Engineer: This site offers exposed strand backbone beside a nonpolar patch bordered by polar and charged groups. How does a small protein satisfy both? The target is trafficking protein particle complex subunit 9-like isoform X2 from Stegostoma tigrinum, possibly just one domain.

Target: MLGNQVDVFVAGKPCDCDVVVECRAGDPTSLEVKLTNQSKGTVGPFALTVIPYQDYQNGVHNNDLGNAVTSIGSNTFYIDAVKSTEDCVCSGALLFLYAGDYYLNIKFHDDNSNRELPLSWFCLPSVHVRAMDPIQQAKF

Starting minibinder: GPPPPAKYEVRVFVNGREEAPVPLASDEELADFVRRKFREARERRDRSIIIIIPAGSLEEAFRIAFLVRDALQQ

This is the structural model for those sequences.
Amino acid sequence: MLGNQVDVFVAGKPCDCDVVVECRAGDPTSLEVKLTNQSKGTVGPFALTVIPYQDYQNGVHNNDLGNAVTSIGSNTFYIDAVKSTEDCVCSGALLFLYAGDYYLNIKFHDDNSNRELPLSWFCLPSVHVRAMDPIQQAKF
Amino acid sequence: GPPPPAKYEVRVFVNGREEAPVPLASDEELADFVRRKFREARERRDRSIIIIIPAGSLEEAFRIAFLVRDALQQ
Repeated sequence: MLGNQVDVFVAGKPCDCDVVVECRAGDPTSLEVKLTNQSKGTVGPFALTVIPYQDYQNGVHNNDLGNAVTSIGSNTFYIDAVKSTEDCVCSGALLFLYAGDYYLNIKFHDDNSNRELPLSWFCLPSVHVRAMDPIQQAKF
Repeated sequence: GPPPPAKYEVRVFVNGREEAPVPLASDEELADFVRRKFREARERRDRSIIIIIPAGSLEEAFRIAFLVRDALQQ
């Protein structure tokens, strides 16, 4: 059964498996998360949480990069019920202070119980953002 | 009377562990908070610090992002 399609855009560019989206450290960067209800019934309401992290994808035990990561914008978006075939877009901004590779952990929660919903209900892309060194911005 | 309502409810993750959310009443408090948290993280040699600041719109999210960036520059 088709469920909820999730599309993620960072700096206006779509995120997907094997895609690395580039931005600049020190420059605020847009984040959009689009949920499309592909089922026959109404879904939600949901709470959506976005949390950036580093070096999660490989599971390799290594040094953390030692860089601070700042994410600006709402980490939790409240999505009203979405009718069949309709969509909803949540928008925010990301600010990475240091160059590096970052990943977004995207989770959905039941608005009433705050219980995390199964990831199998959602078709989520991989989100890999590479923040490049700030060439035109002051150092932090 | 009761204290004014918080303007921000900031979530903080240090070394992957979420701390209690922090209510802040103003842009000045937010700037002071971010400067302090980053200074503390550097002094403690924390491996990671993530600060999430909710915003009600894309315009507000960008305004806050620039506010934080400016605060951390000086």

Analyst: The binder pairs its third strand with the target's V69 to G73 and lays its second helix over the nonpolar patch. All structures and binding changes here are model predictions, not observations.

Engineer: Binder I51 makes a backbone hydrogen bond to target S71. What does I51V do?

Analyst: Computed binding is about the same. The bond survives, and the smaller branched side chain presumably suits the strand too. The start remains the running best.

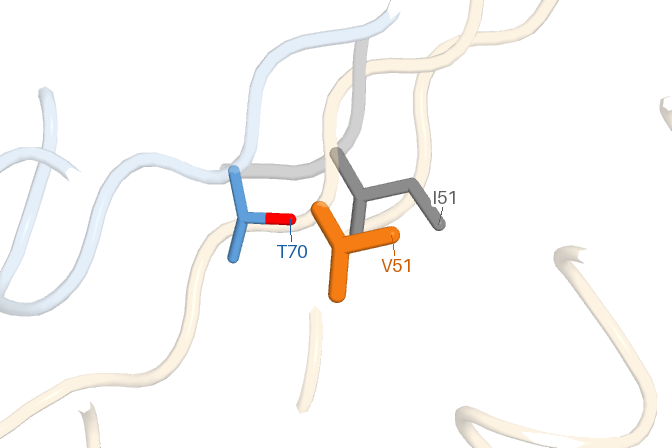
I51V near target T70, with the old side chain gray, the new one orange and target residues blue. Here and below, any dashes link polar atoms that lie close in one sampled model; a bond that most other predictions lack is treated as absent in the text.

Engineer: Binder A61, in the second helix, just brushes target I72, G73 and A93. What about A61K?

Analyst: It ranks far lower, and the model cannot place the binder reliably. A long, charged lysine probably has no room in this tight spot.

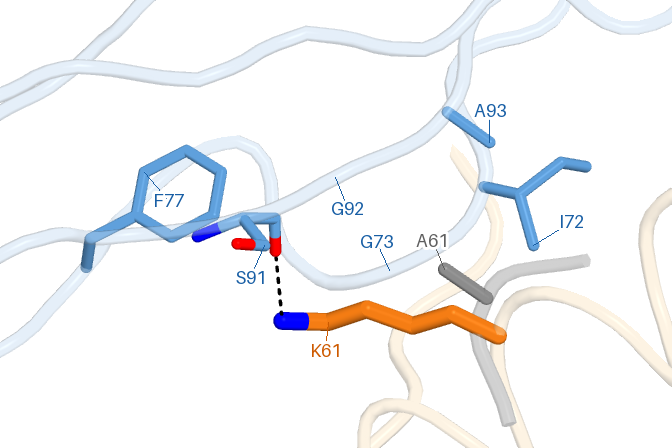
A61K with target I72, G73, F77 and S91 to A93.

Engineer: Its neighbor F62 covers target P28, T29, S30 and A93. And F62L?

Analyst: The predicted effect is negative. Leucine keeps only target A93, although binder I52 gains contact with target I51 and P52. The ring's breadth seems to matter.

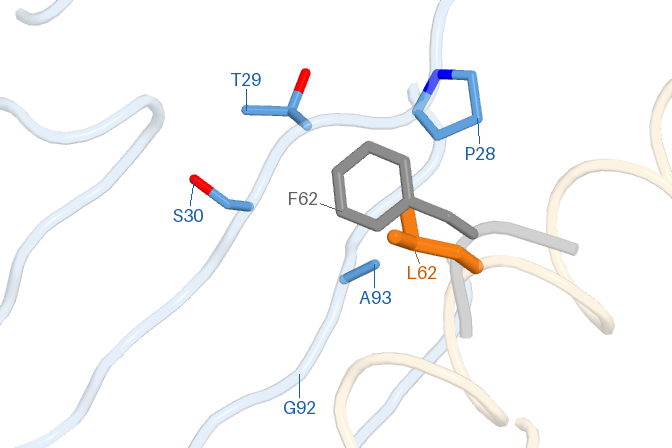
F62L with target P28 to S30, G92 and A93.

Engineer: A helical turn later, binder F66 rests against target P28. How does F66V fare?

Analyst: It is predicted to bind worse. Valine has no lasting target contact, probably being too short. Binder R47 gains target H61, but binder I49 loses its backbone bond to target V69, and binder I53 and I64 leave target I72.

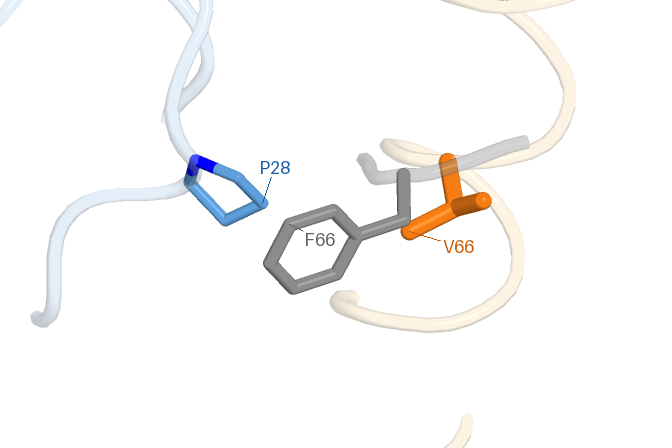
F66V beside target P28.

Engineer: Binder P54, in the loop after the third strand, grazes target G73 and S74. What happens with P54L?

Analyst: Computed binding goes down. Leucine adds only a faint touch on target T76, and the contacts don't explain the drop.

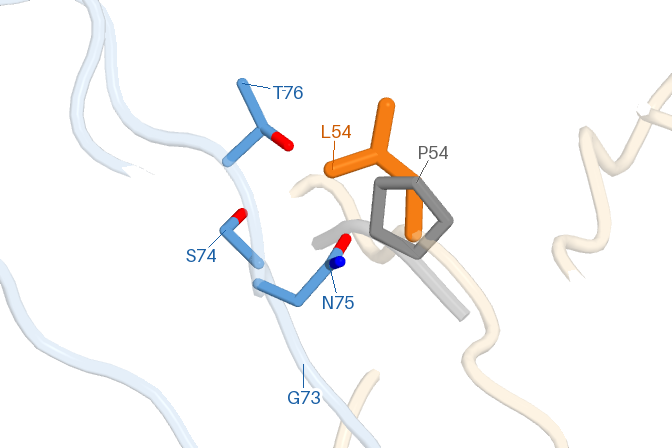
P54L with target G73 to T76.

Engineer: Back to binder F62, spanning target P28 to S30 and A93. What about F62E?

Analyst: That variant ranks lower, with an uncertain binding arrangement. Glutamate probably removes the broad cover, as leucine does, and also puts charge against nonpolar surface.

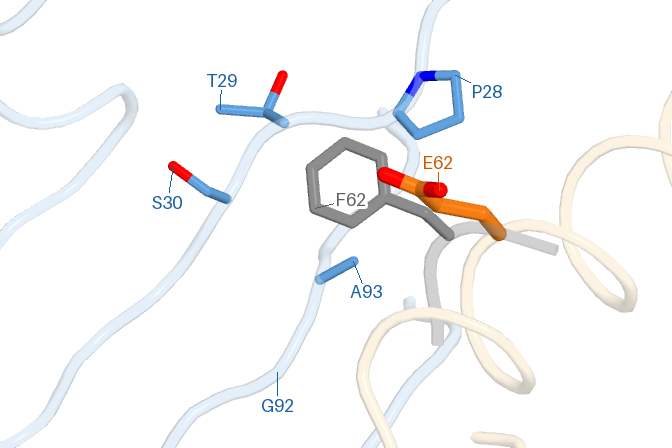
F62E with target P28 to S30, G92 and A93.

Engineer: In the binder's first helix, F38 contacts target A68 and L97. What does F38W change?

Analyst: The ranking hardly moves. Tryptophan reaches target V69, L97, Y98 and F140, but binder I49 loses its backbone bond to target V69. Gain and loss may cancel, and F38 stays.

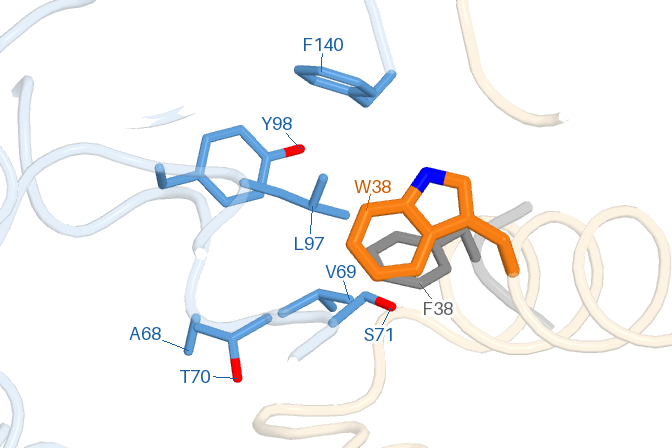
F38W with target A68 to S71, L97, Y98 and F140.

Engineer: What if binder F66, lying on target P28, takes the replacement F66P?

Analyst: The predicted effect is negative. Proline makes no stable contact and, lacking an amide hydrogen, may distort the helix. Binder A65 and V68 gain target L95 and L97, respectively, but the I49 backbone bond goes, and binder L58 and F62 lose target G92 and S30.

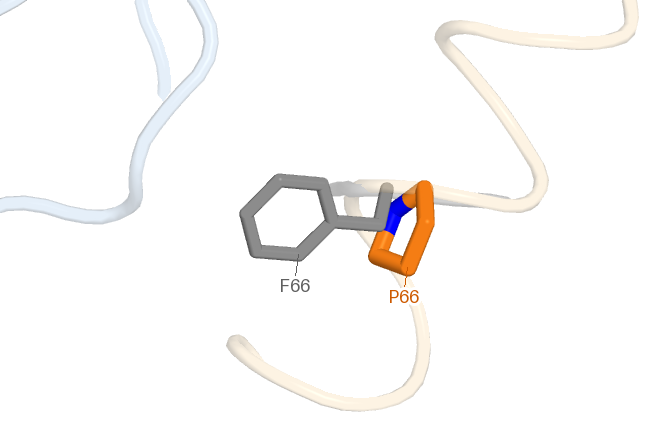
F66P, with the old binder laid onto the new pose and no target residue near enough to draw.

Engineer: And F66I, at that same contact with target P28?

Analyst: Computed binding goes down. Isoleucine only skims the proline, and the I49 backbone bond is lost again, though binder A65 gains target L95. These replacements together suggest that the aromatic ring against target P28 helps seat the whole binder.

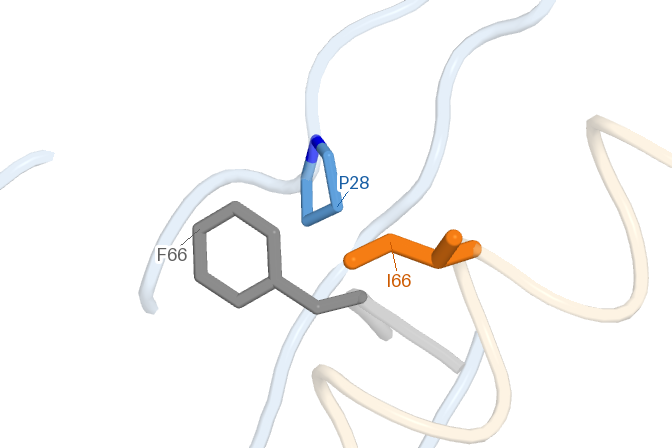
F66I beside target P28.

Engineer: Binder L58, early in the second helix, sits against target S91 and G92. What does L58Q do?

Analyst: It is predicted to bind far better and becomes the running best. Glutamine keeps those contacts and adds hydrogen bonds to target E32 and the backbone of G92. Its amide likely satisfies polar groups that leucine cannot bond with.

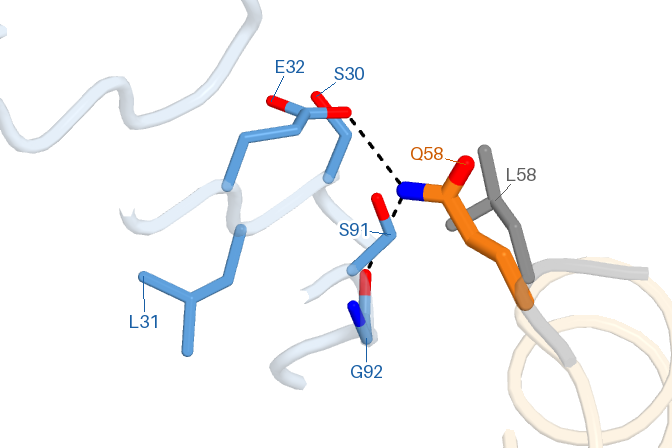
L58Q with target S30 to E32, S91 and G92.

Engineer: With Q58 in place, binder S48 in the third strand lightly touches target Y56. What about S48D?

Analyst: Computed binding stays roughly level, so serine remains. Aspartate lies against target Y56 and hydrogen-bonds to it, while binder I49 loses target L65. The new bond may only repay that loss and the cost of shedding water.

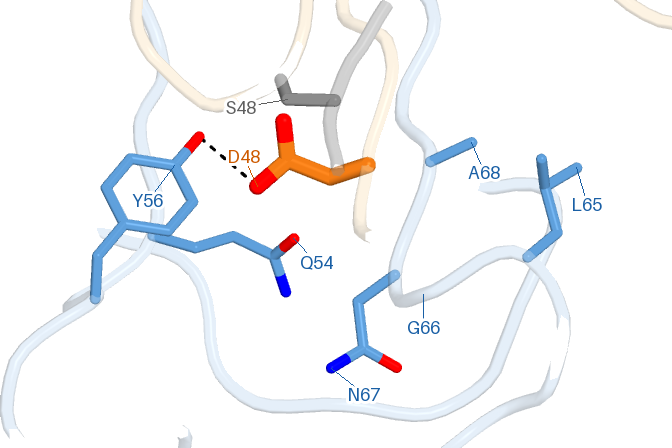
S48D with target Q54, Y56 and L65 to A68.

Engineer: Farther along that strand, binder I52 leans on target N75. How does I52D compare?

Analyst: It ranks higher, so the running best now carries Q58 and D52. Aspartate keeps the contact and hydrogen-bonds to the backbone of target N75 and T76 and to the T76 side chain. A carboxylate probably suits the donors along this polar turn. Elsewhere, binder I50 gains target P52, V68 trades target L95 for I72, and binder I53 loses target I72.

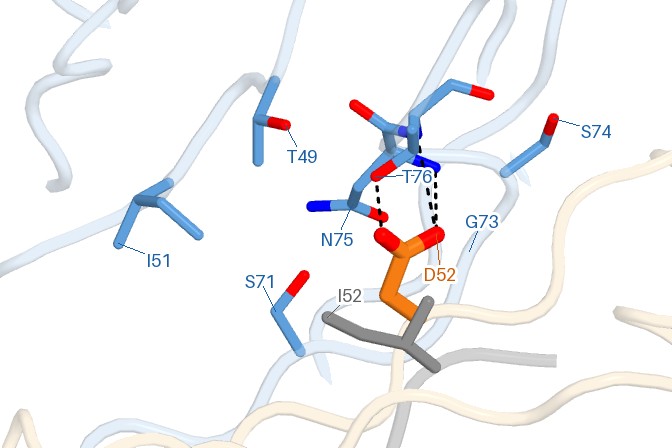
I52D with target T49, I51, S71 and G73 to T76.

Engineer: Binder D46, in the loop before that strand, makes glancing contact with target L65 and A68. What about D46W?

Analyst: The predicted effect is about neutral. Even tryptophan only brushes target L65 to A68, apparently finding no pocket.

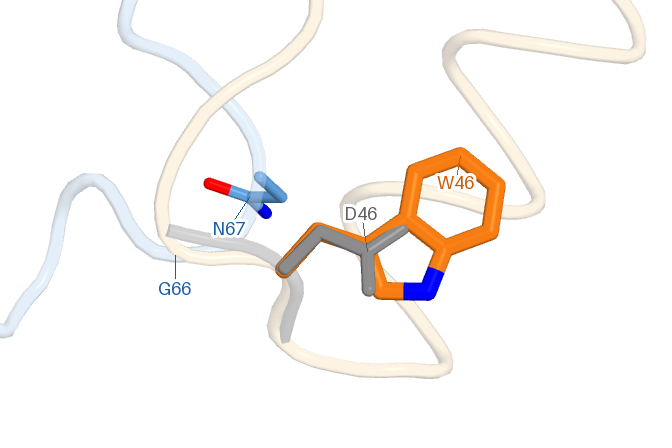
D46W near target G66 and N67.

Engineer: And D46V, starting from the same faint contacts?

Analyst: It ranks about level with the running best. Valine just grazes target N67 and A68. The position seems peripheral, and aspartate stays.

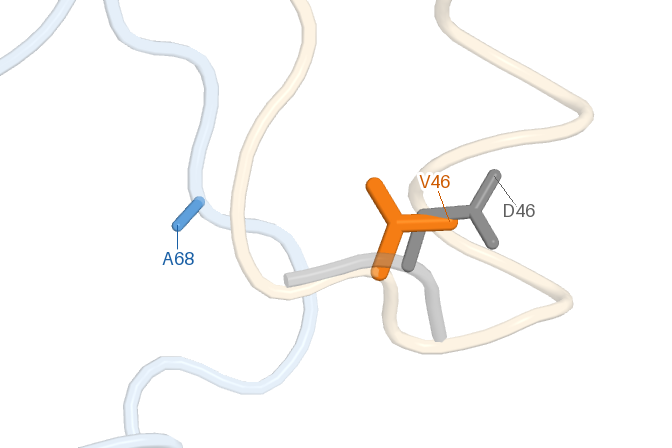
D46V near target A68.

Engineer: Binder I51 now makes backbone bonds to target S71 and G73. What does I51K do?

Analyst: It is predicted to bind far worse. The bond to target G73 disappears, as do binder I49's to target V69 and binder R69's to target G26. Binder R42 also leaves target L65, while binder I53 and V68 regain target I72 and L95. Since valine was tolerated earlier, the position probably needs a nonpolar, strand-favoring side chain to support the pairing.

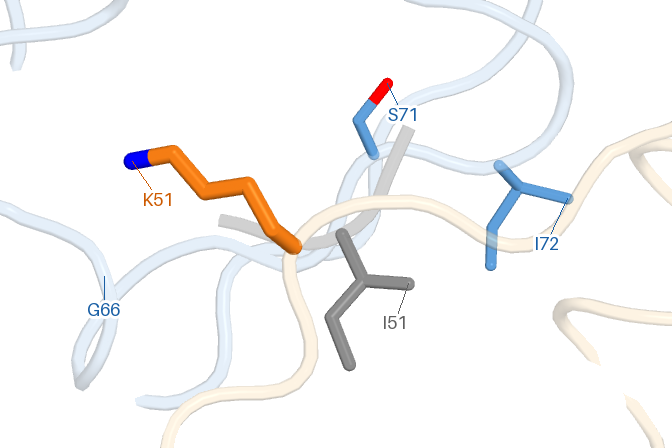
I51K with target G66, S71 and I72.

Engineer: Binder R42, in the first helix, contacts target L65 and hydrogen-bonds to the backbone of target F140. And R42K?

Analyst: Computed binding is essentially unchanged. Lysine preserves both interactions, so either long, positive side chain seems to serve. Arginine is retained.

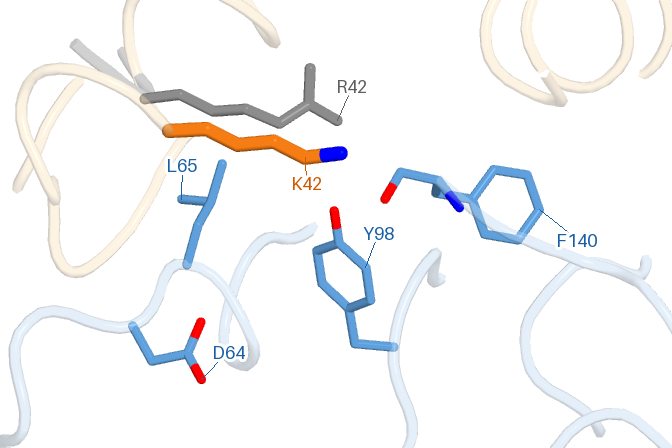
R42K with target D64, L65, Y98 and F140.

Engineer: In the running best, binder P54 grazes target S74 and T76. What does P54L do in this setting?

Analyst: It ranks about the same, so proline stays. Leucine now lies against target Y78, which may offset whatever it cost in the starting design. A replacement's effect can depend on the surrounding sequence.

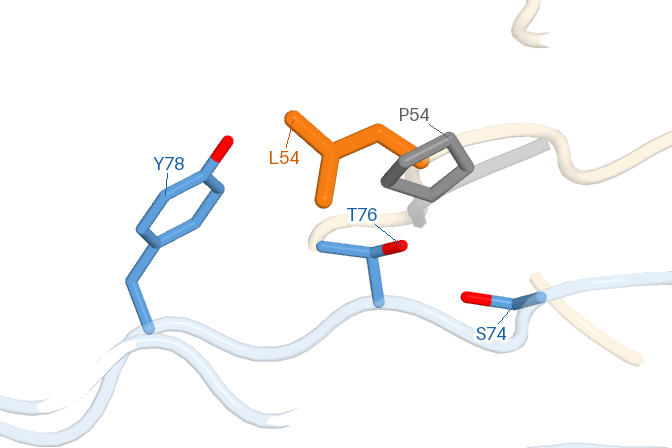
P54L with target S74, T76 and Y78.

Engineer: Which design comes out best overall?

Analyst: The one carrying L58Q and I52D. It is predicted to bind far better than the start, with a confidently modelled interface.

Final sequence: GPPPPAKYEVRVFVNGREEAPVPLASDEELADFVRRKFREARERRDRSIIIDIPAGSQEEAFRIAFLVRDALQQ

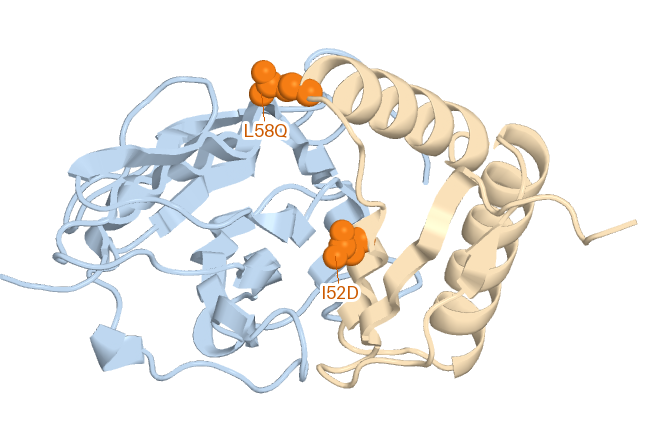
The final complex, with the target pale blue, the binder pale orange and the changed side chains as orange spheres.

Engineer: So what does this target want from a binder?

Analyst: The predictions favor a strand paired with target V69, S71 and G73, with isoleucine or valine at binder position 51. On the helix, they favor phenylalanines at 62 and 66 around target P28, and small alanine at 61. At the polar margins, they favor glutamine at 58 for target E32 and G92, and aspartate at 52 for target N75 and T76. Binder R69 also forms a salt bridge with target D27, though no variant tests it.

They disfavor lysine at binder positions 51 and 61, replacing either phenylalanine with a smaller residue, and glutamate at 62. The replacements tried at 38, 42, 46, 48 and 54 bring no predicted gain, even where they add contacts.